The site on this Halieaceae hydrogenase expression/formation protein mixes acidic side chains with small hydrophobic patches, and much of it is loop. A binder has to cover the hydrophobic parts without stranding a carboxylate or backbone amide away from both water and a partner. All structures and shifts in binding described here are computed predictions, unconfirmed by experiment.

Target sequence: MIELEESMAEESVAITDMLGCGLLQLAADDDIDTISRAEGFKVLFFSGGKSRRSDAHDVAVALREILKDYRGRVRALLVPGDDNPELSARYRVLATPSLVLLKDDAILEVIPRVRDWADYAGAFQRYLGKPGVAGTETN

Starting minibinder, 68 residues: GVRIDKTRRLGGHLAIFFRSENNDEAAIRRAAEESARELERRGWVAMILPPQELPRRLSIVLLIRRRQ

Predicted starting complex, target first:
Amino acid sequence: MIELEESMAEESVAITDMLGCGLLQLAADDDIDTISRAEGFKVLFFSGGKSRRSDAHDVAVALREILKDYRGRVRALLVPGDDNPELSARYRVLATPSLVLLKDDAILEVIPRVRDWADYAGAFQRYLGKPGVAGTETN
Amino acid sequence: GVRIDKTRRLGGHLAIFFRSENNDEAAIRRAAEESARELERRGWVAMILPPQELPRRLSIVLLIRRRQ
Repeated sequence: MIELEESMAEESVAITDMLGCGLLQLAADDDIDTISRAEGFKVLFFSGGKSRRSDAHDVAVALREILKDYRGRVRALLVPGDDNPELSARYRVLATPSLVLLKDDAILEVIPRVRDWADYAGAFQRYLGKPGVAGTETN
Repeated sequence: GVRIDKTRRLGGHLAIFFRSENNDEAAIRRAAEESARELERRGWVAMILPPQELPRRLSIVLLIRRRQ
């Protein structure tokens, strides 16, 4: 059908790598709210459409390294494309790519556009503390 | 049995969600694997994503694209 032809453009290799190893999850649209409101720290990655592919890749590269540093402490979901305005409005996403940081059922911060590594690392450290794998404490 | 619950575009990929009424993971995985093999024979690149925690159901996602 027509939709397969439109979906033939390549996705970021960083995004597909994270999906393949489980660092980033892809859920059905009607499960996104349920997962995003669950207990714990979550990150929604609004990657945007085709015109944002390069910027989304840059964010994905940074996110991949952050998620490795916080393994087991963060659940990350991909919200692909730019065709879900209800979700974007619900999570205060005005530009893509964006990261939405959540704790339990509250939005902590929306980080729009590509940022420097230090900005991402600083945001995660502000809410989660020092990097480290789940079940490990560091002083 | 096993059914395709939804499909979704993901940039240059299509994501196919498999699930079953009784959350039979082995049956869901088998169906996704069989579909992946058939799609690969037909010129698609296919990847089965790791299962994810869902509130009341299990689904397995098959991510496909046309071979470049």

At the outset, the binder's K6, R8 and R57 form salt bridges with target aspartates, while its L10, F17, L49 and L54 supply hydrophobic packing. Below, target residues are always labelled as such, and all others are the binder's.

## Design 1: L49E+R66E

L49E+R66E is predicted to weaken affinity greatly. Loop residue L49 rests on target L19, while R66 has no regular partner. The variant cannot be placed reliably on the target. Two new carboxylates, one replacing a hydrophobic contact, plausibly suit this acidic surface poorly.

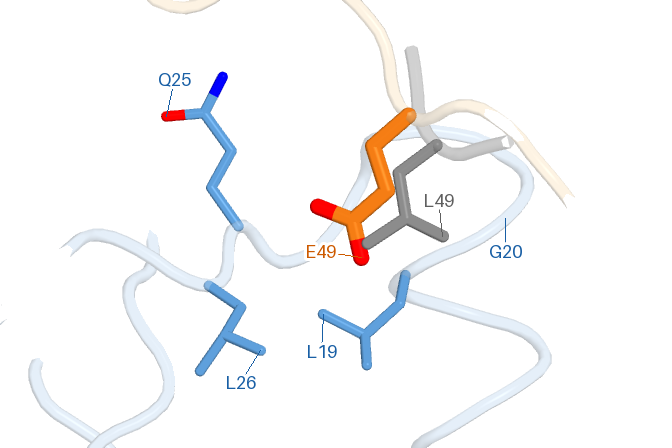
L49E near target L19, G20, Q25 and L26, with the old side chain gray, the new one orange and target residues blue. Here and below, any dashes link polar atoms that lie close in one sampled model; the text goes by what most predictions agree on, which may be fewer bonds.

## Design 2: F17V+V61A

Predicted binding for F17V+V61A is far weaker than for the starting design. F17, on strand 2, covers target L26, A27 and A28, and V61 grazes that same leucine. Shrinking both probably leaves the patch underpacked, though there is no dependable model of the new complex to check.

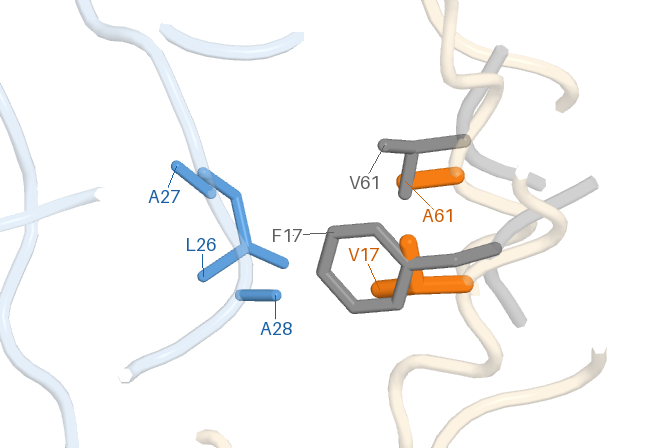
F17V and V61A beside target L26, A27 and A28.

## Design 3: P55K+Q68T

For P55K+Q68T, computed affinity declines. Both are loop positions, with P55 lying against target T34 and Q68 against target E10. Removing the proline may loosen its loop, but the new binding geometry is too uncertain to show a cause.

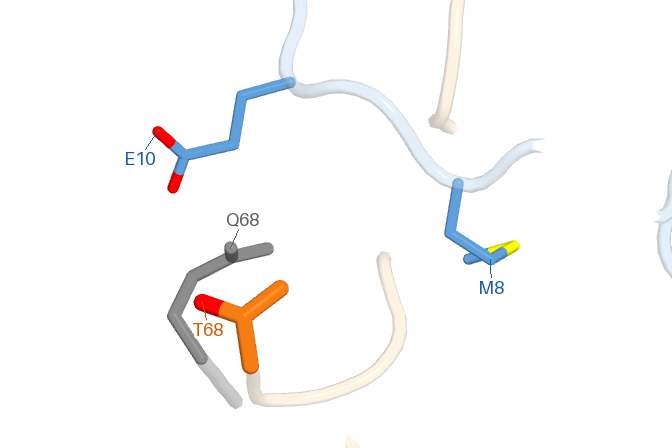
Q68T with target M8 and E10.

## Design 4: L14Y+L54M

L14Y+L54M leaves modelled binding about as it is, and is not kept. Neither side chain at position 14 engages the target steadily. On strand 4, M54 trades leucine's contacts with target D31 and I35 for target A27, while P55 picks up target D31, apparently an even exchange.

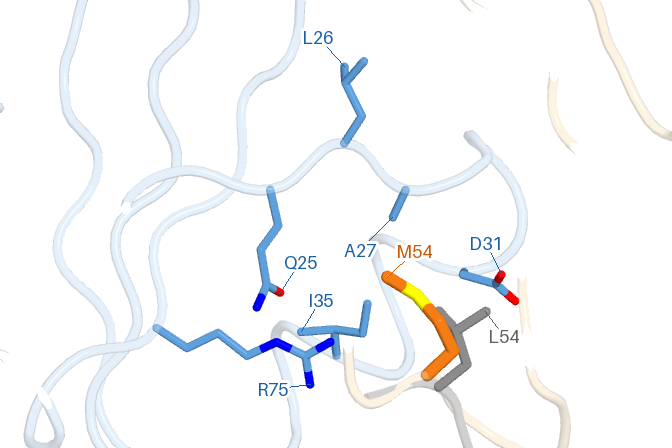
L54M among target Q25, L26, A27, D31, I35 and R75.

## Design 5: G12N+L39Y

Against the starting design, G12N+L39Y is predicted to bind far better, and becomes the best design so far. Where glycine only skims the target, loop residue N12 pairs backbone to backbone with target A9, lies against target E10 and hydrogen-bonds to the backbone of target E11. On the helix, Y39 brushes target I2, which W44 now also contacts. The new hydrogen bonds look the likelier cause, although the two changes are not separated.

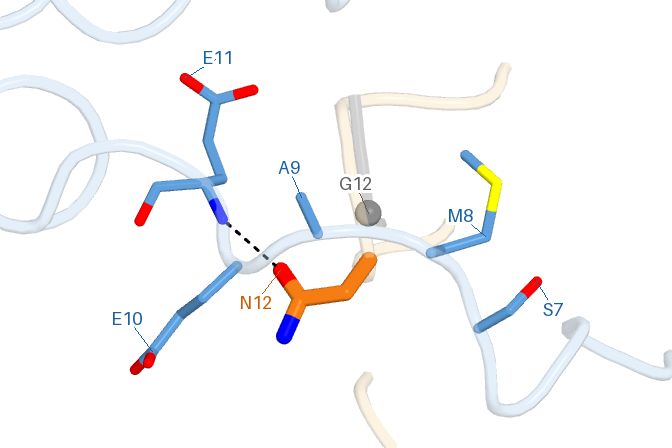
G12N alongside target S7, M8, A9, E10 and E11.

## Design 6: R9K+F17H

R9K+F17H is expected to weaken affinity. K9 loses arginine's glancing contacts with target E3, L4 and M8, and W44 leaves target I2. H17 still covers target L26, A27 and A28, but its smaller, more polar ring is probably a poorer match for these aliphatic side chains.

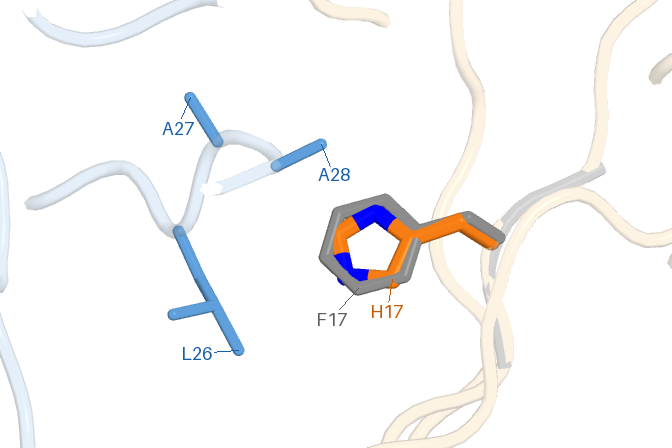
F17H against target L26, A27 and A28.

## Design 7: R42Y+L63A

Computed binding strength for R42Y+L63A is much lower than for the best design so far. Helix residue R42 leans on target M1, and L63, on strand 5, just reaches target T16 and L19. No trustworthy placement emerges for the variant. Since L63 contributes so little directly, trimming it might instead disturb the binder's own packing.

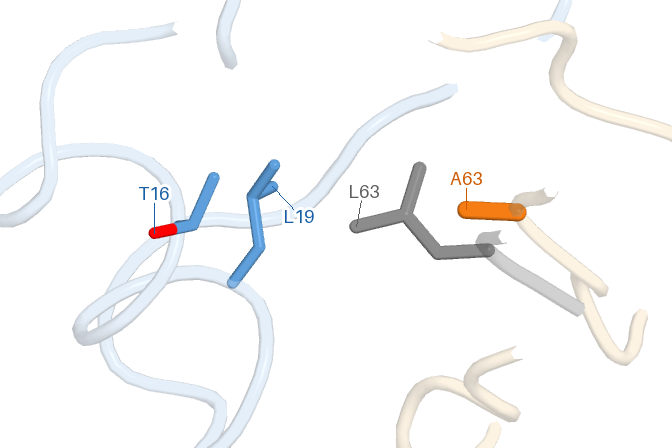
L63A near target T16 and L19.

## Design 8: R9Y+F17W

For R9Y+F17W, predicted affinity improves, and both changes are carried forward. Y9, on strand 1, turns a marginal contact with target L4 into real packing, although W44 loses target I2. W17 sits on target L26 and A28. Together with the valine and histidine results, this suggests that position 17 prefers a large hydrophobic ring, but each of those designs includes a second change.

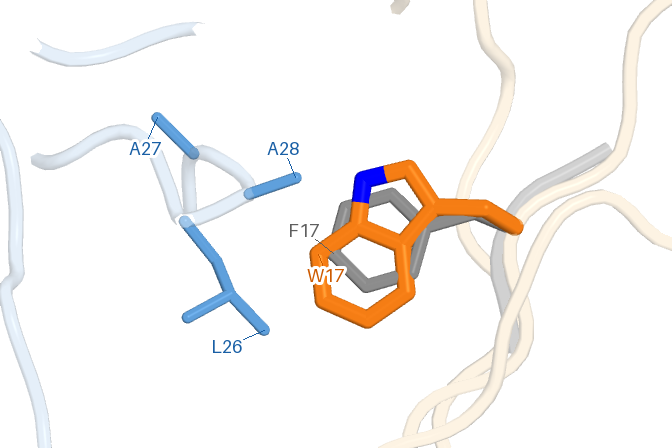
F17W over target L26, A27 and A28.

## Design 9: H13Y+W44Y+E53R

H13Y+W44Y+E53R strengthens modelled binding and gives the new best design so far. Y13, on strand 2, keeps histidine's contact with target T16 and adds target E11. Y44 and I64 take over target L4 from Y9, and E38 meets target M1. The binder's R53 loses the backbone hydrogen bond that glutamate makes to target R75, though the charge reversal may suit an acidic target overall. Any of the three could contribute.

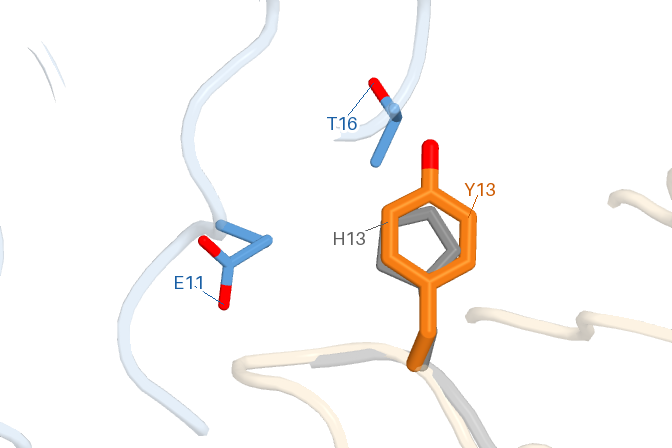
H13Y with target E11 and T16.

## Design 10: V61Y+I64E

Against the best design so far, V61Y+I64E is predicted to bind far worse. Both lie on strand 5. Y61 loses valine's light touch on target L26, and E64 gives up target L4 to sit near target E11. The binder shifts, and R8 comes off target P80. Replacing a hydrophobic contact with an acid is a likely cost, which new salt bridges from K6 and R8 do not appear to repay.

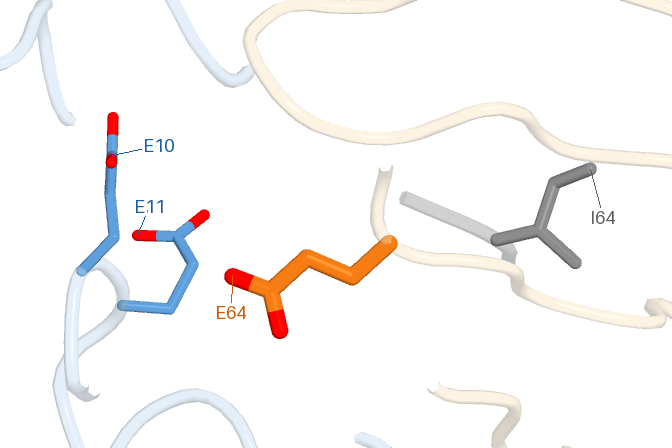
I64E near target E10 and E11, with the old binder superimposed on the new pose.

## Design 11: E38A+R65L

E38A+R65L sharply weakens predicted affinity. A38 no longer reaches target M1, and L65 loses arginine's faint contact with target L4. Elsewhere, R8 releases target P80 and Y9 releases target M8. The direct losses seem too modest for such a drop, so the effect may be largely indirect.

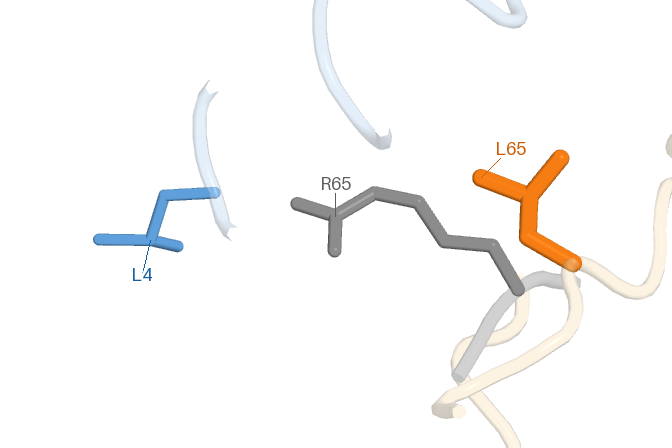
R65L beside target L4.

## Design 12: N12Y+E38Y

Modelled binding for N12Y+E38Y is far weaker than for the best design so far. Y12 reaches target R53 and hydrogen-bonds to it, but forfeits asparagine's bonds to the backbone of target A9 and E11. Y38 loses target M1, and the salt bridge from K6 to target D30 breaks. The new bond seems a poor substitute for close pairing with the target's main chain.

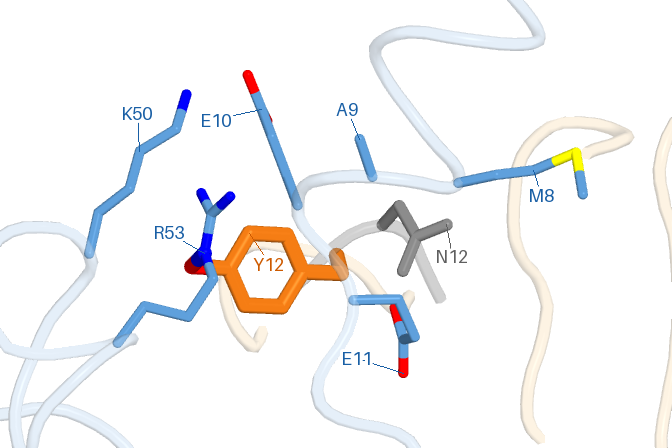
N12Y with target M8, A9, E10, E11, K50 and R53.

## Design 13: A15M+R66M

For A15M+R66M, computed affinity declines steeply. M15 packs more fully against target L26 than alanine does. R66, however, by now hydrogen-bonds to the backbone of target L4 and E5 and lies along target E6, whereas M66 merely rests on target M8. Losing a charged donor beside this acidic stretch probably outweighs the added packing, and K6 also loses its salt bridge to target D30.

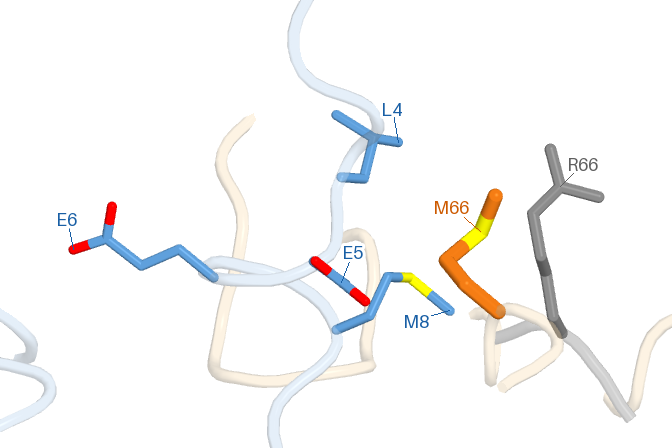
R66M near target L4, E5, E6 and M8.

## Design 14: L10F+I64L

L10F+I64L weakens predicted binding. On strand 1, F10 retains leucine's contacts with target E11, L78 and P80 and adds target L19 and L26. Yet nearby R8 loses target P80 and D83, and L64 has only a tenuous hold on target L4. The bulkier ring may gain its contacts at R8's expense.

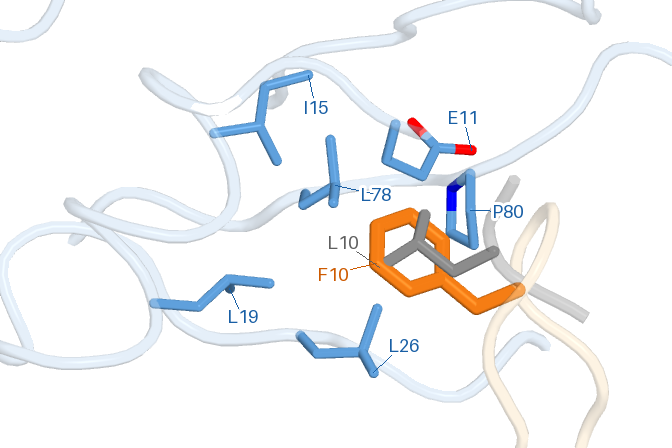
L10F among target E11, I15, L19, L26, L78 and P80.

## Design 15: Y13R+L49T+Q52H

Compared with the best design so far, Y13R+L49T+Q52H is expected to bind worse. R13 keeps target T16 but loses target E11, despite their complementary charges, and T49 scarcely reaches target L19. H52 exchanges glutamine's bond to the backbone of target L26 for bonds to target Q25 and R75. Those gains apparently cannot offset the reduced packing at positions 13 and 49.

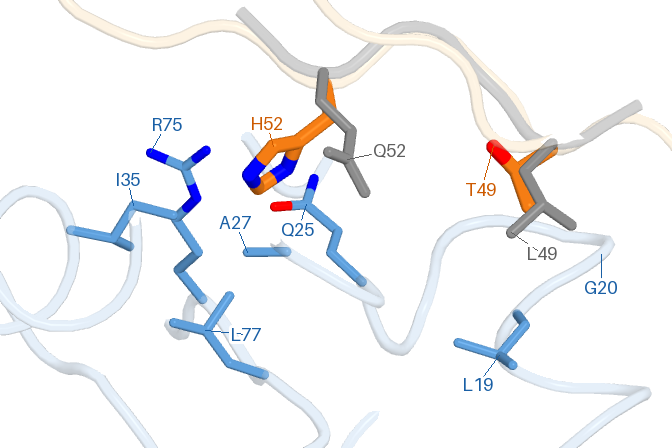
Q52H and L49T with target L19, G20, Q25, A27, I35, R75 and L77.

## Design 16: P50G+L54A

P50G+L54A is predicted to weaken affinity. G50 loses proline's light contacts with target L19 through G22, and A54 holds target D31 but falls short of target I35. Methionine at 54 also loses that isoleucine without evident cost, but finds other packing. Alanine finds none, and glycine may make the loop more flexible.

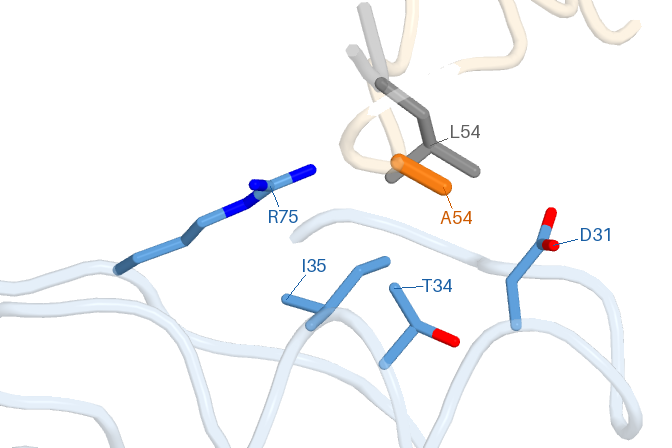
L54A near target D31, T34, I35 and R75.

## Design 17: N12D+M47G

Computed binding strength for N12D+M47G is far below that of the best design so far. D12 preserves the hydrogen bonds to target A9 and E11, losing only target M8, and G47 drops slight contacts with target T16 and G20. Contacts alone do not explain so large a fall. Aspartate may be repelled by target E10 and E11, and glycine may destabilize strand 3.

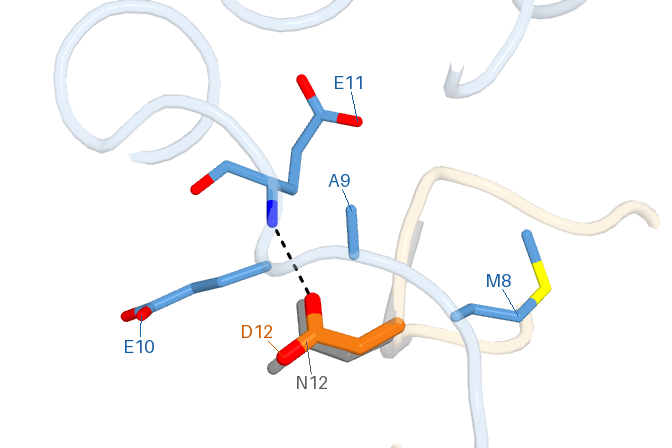
N12D alongside target M8, A9, E10 and E11.

## Design 18: L14D+Y44I+L54K

L14D+Y44I+L54K greatly weakens modelled binding. In the best design so far, L14 covers target I2 and L4, and Y44 also meets target L4. Neither replacement keeps these contacts. K54 forms a salt bridge with target D31 but leaves target I35, and the whole binder shifts. Stripping the hydrophobic cover from the target's N-terminus is a plausible cause.

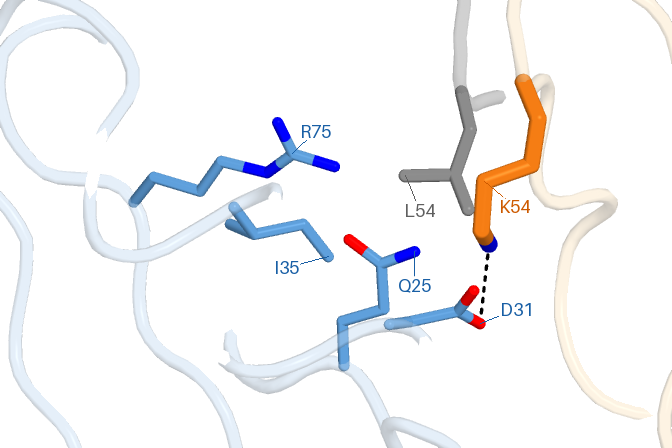
L54K with target Q25, D31, I35 and R75.

## Design 19: L49E+Q52E

Against the best design so far, L49E+Q52E is predicted to bind far worse. E49 abandons target L19 and takes over Q52's bond to the backbone of target L26, while E52 pairs with target R75. Meanwhile, target D30 loses K6 and ends up near the like-charged D5. Every design that replaces L49 with a polar residue fares worse, suggesting that its hydrophobic contact matters.

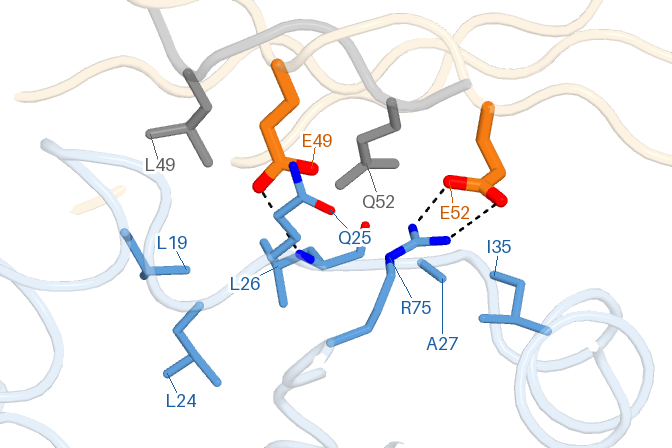
Q52E and L49E among target L19, L24, Q25, L26, A27, I35 and R75.

## What this target wants

The best design overall is design 9, which carries R9Y+G12N+H13Y+F17W+L39Y+W44Y+E53R and is predicted to bind far better than the start, with a confidently modelled interface.

Final sequence: GVRIDKTRYLGNYLAIWFRSENNDEAAIRRAAEESAREYERRGYVAMILPPQRLPRRLSIVLLIRRRQ

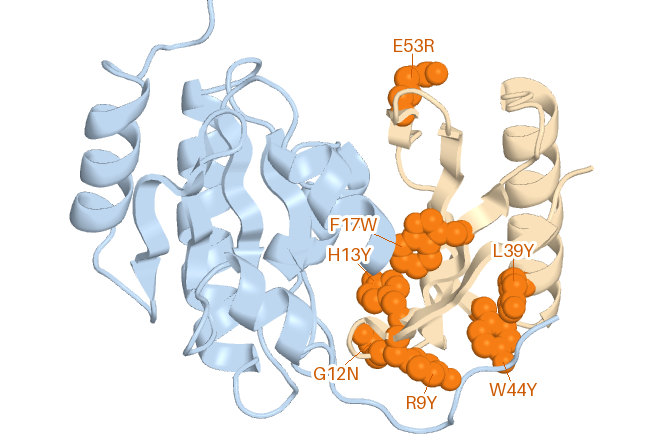
The final complex, with the target pale blue, the binder pale orange and side chains that differ from the start as orange spheres.

Because changes always come in groups, preferences at single positions remain inferences. The predictions favor a compact, neutral, polar residue at 12, where asparagine pairs with the backbone of the target's acidic loop. They favor aromatic rings over the surrounding patches: W17 on target L26 and A28, Y13 on target E11 and T16, and Y9, Y39 and Y44 along the target's N-terminal segment. L14 and I64 help cover that segment, and E38 and R42 meet target M1. Leucines suit positions 10, 49 and 54, against target L78, L19 and I35 respectively.

Around this packing, the predictions favor basic side chains: K6 for target D30, R19 and R57 for target D31, R8 for target D83 and the backbone of target P80, and R66 for the backbone of target L4 and E5. They disfavor new acids at 12, 14, 49 or 64, trimming hydrophobic side chains, and changes that add local contacts while pulling K6 or R8 from their partners.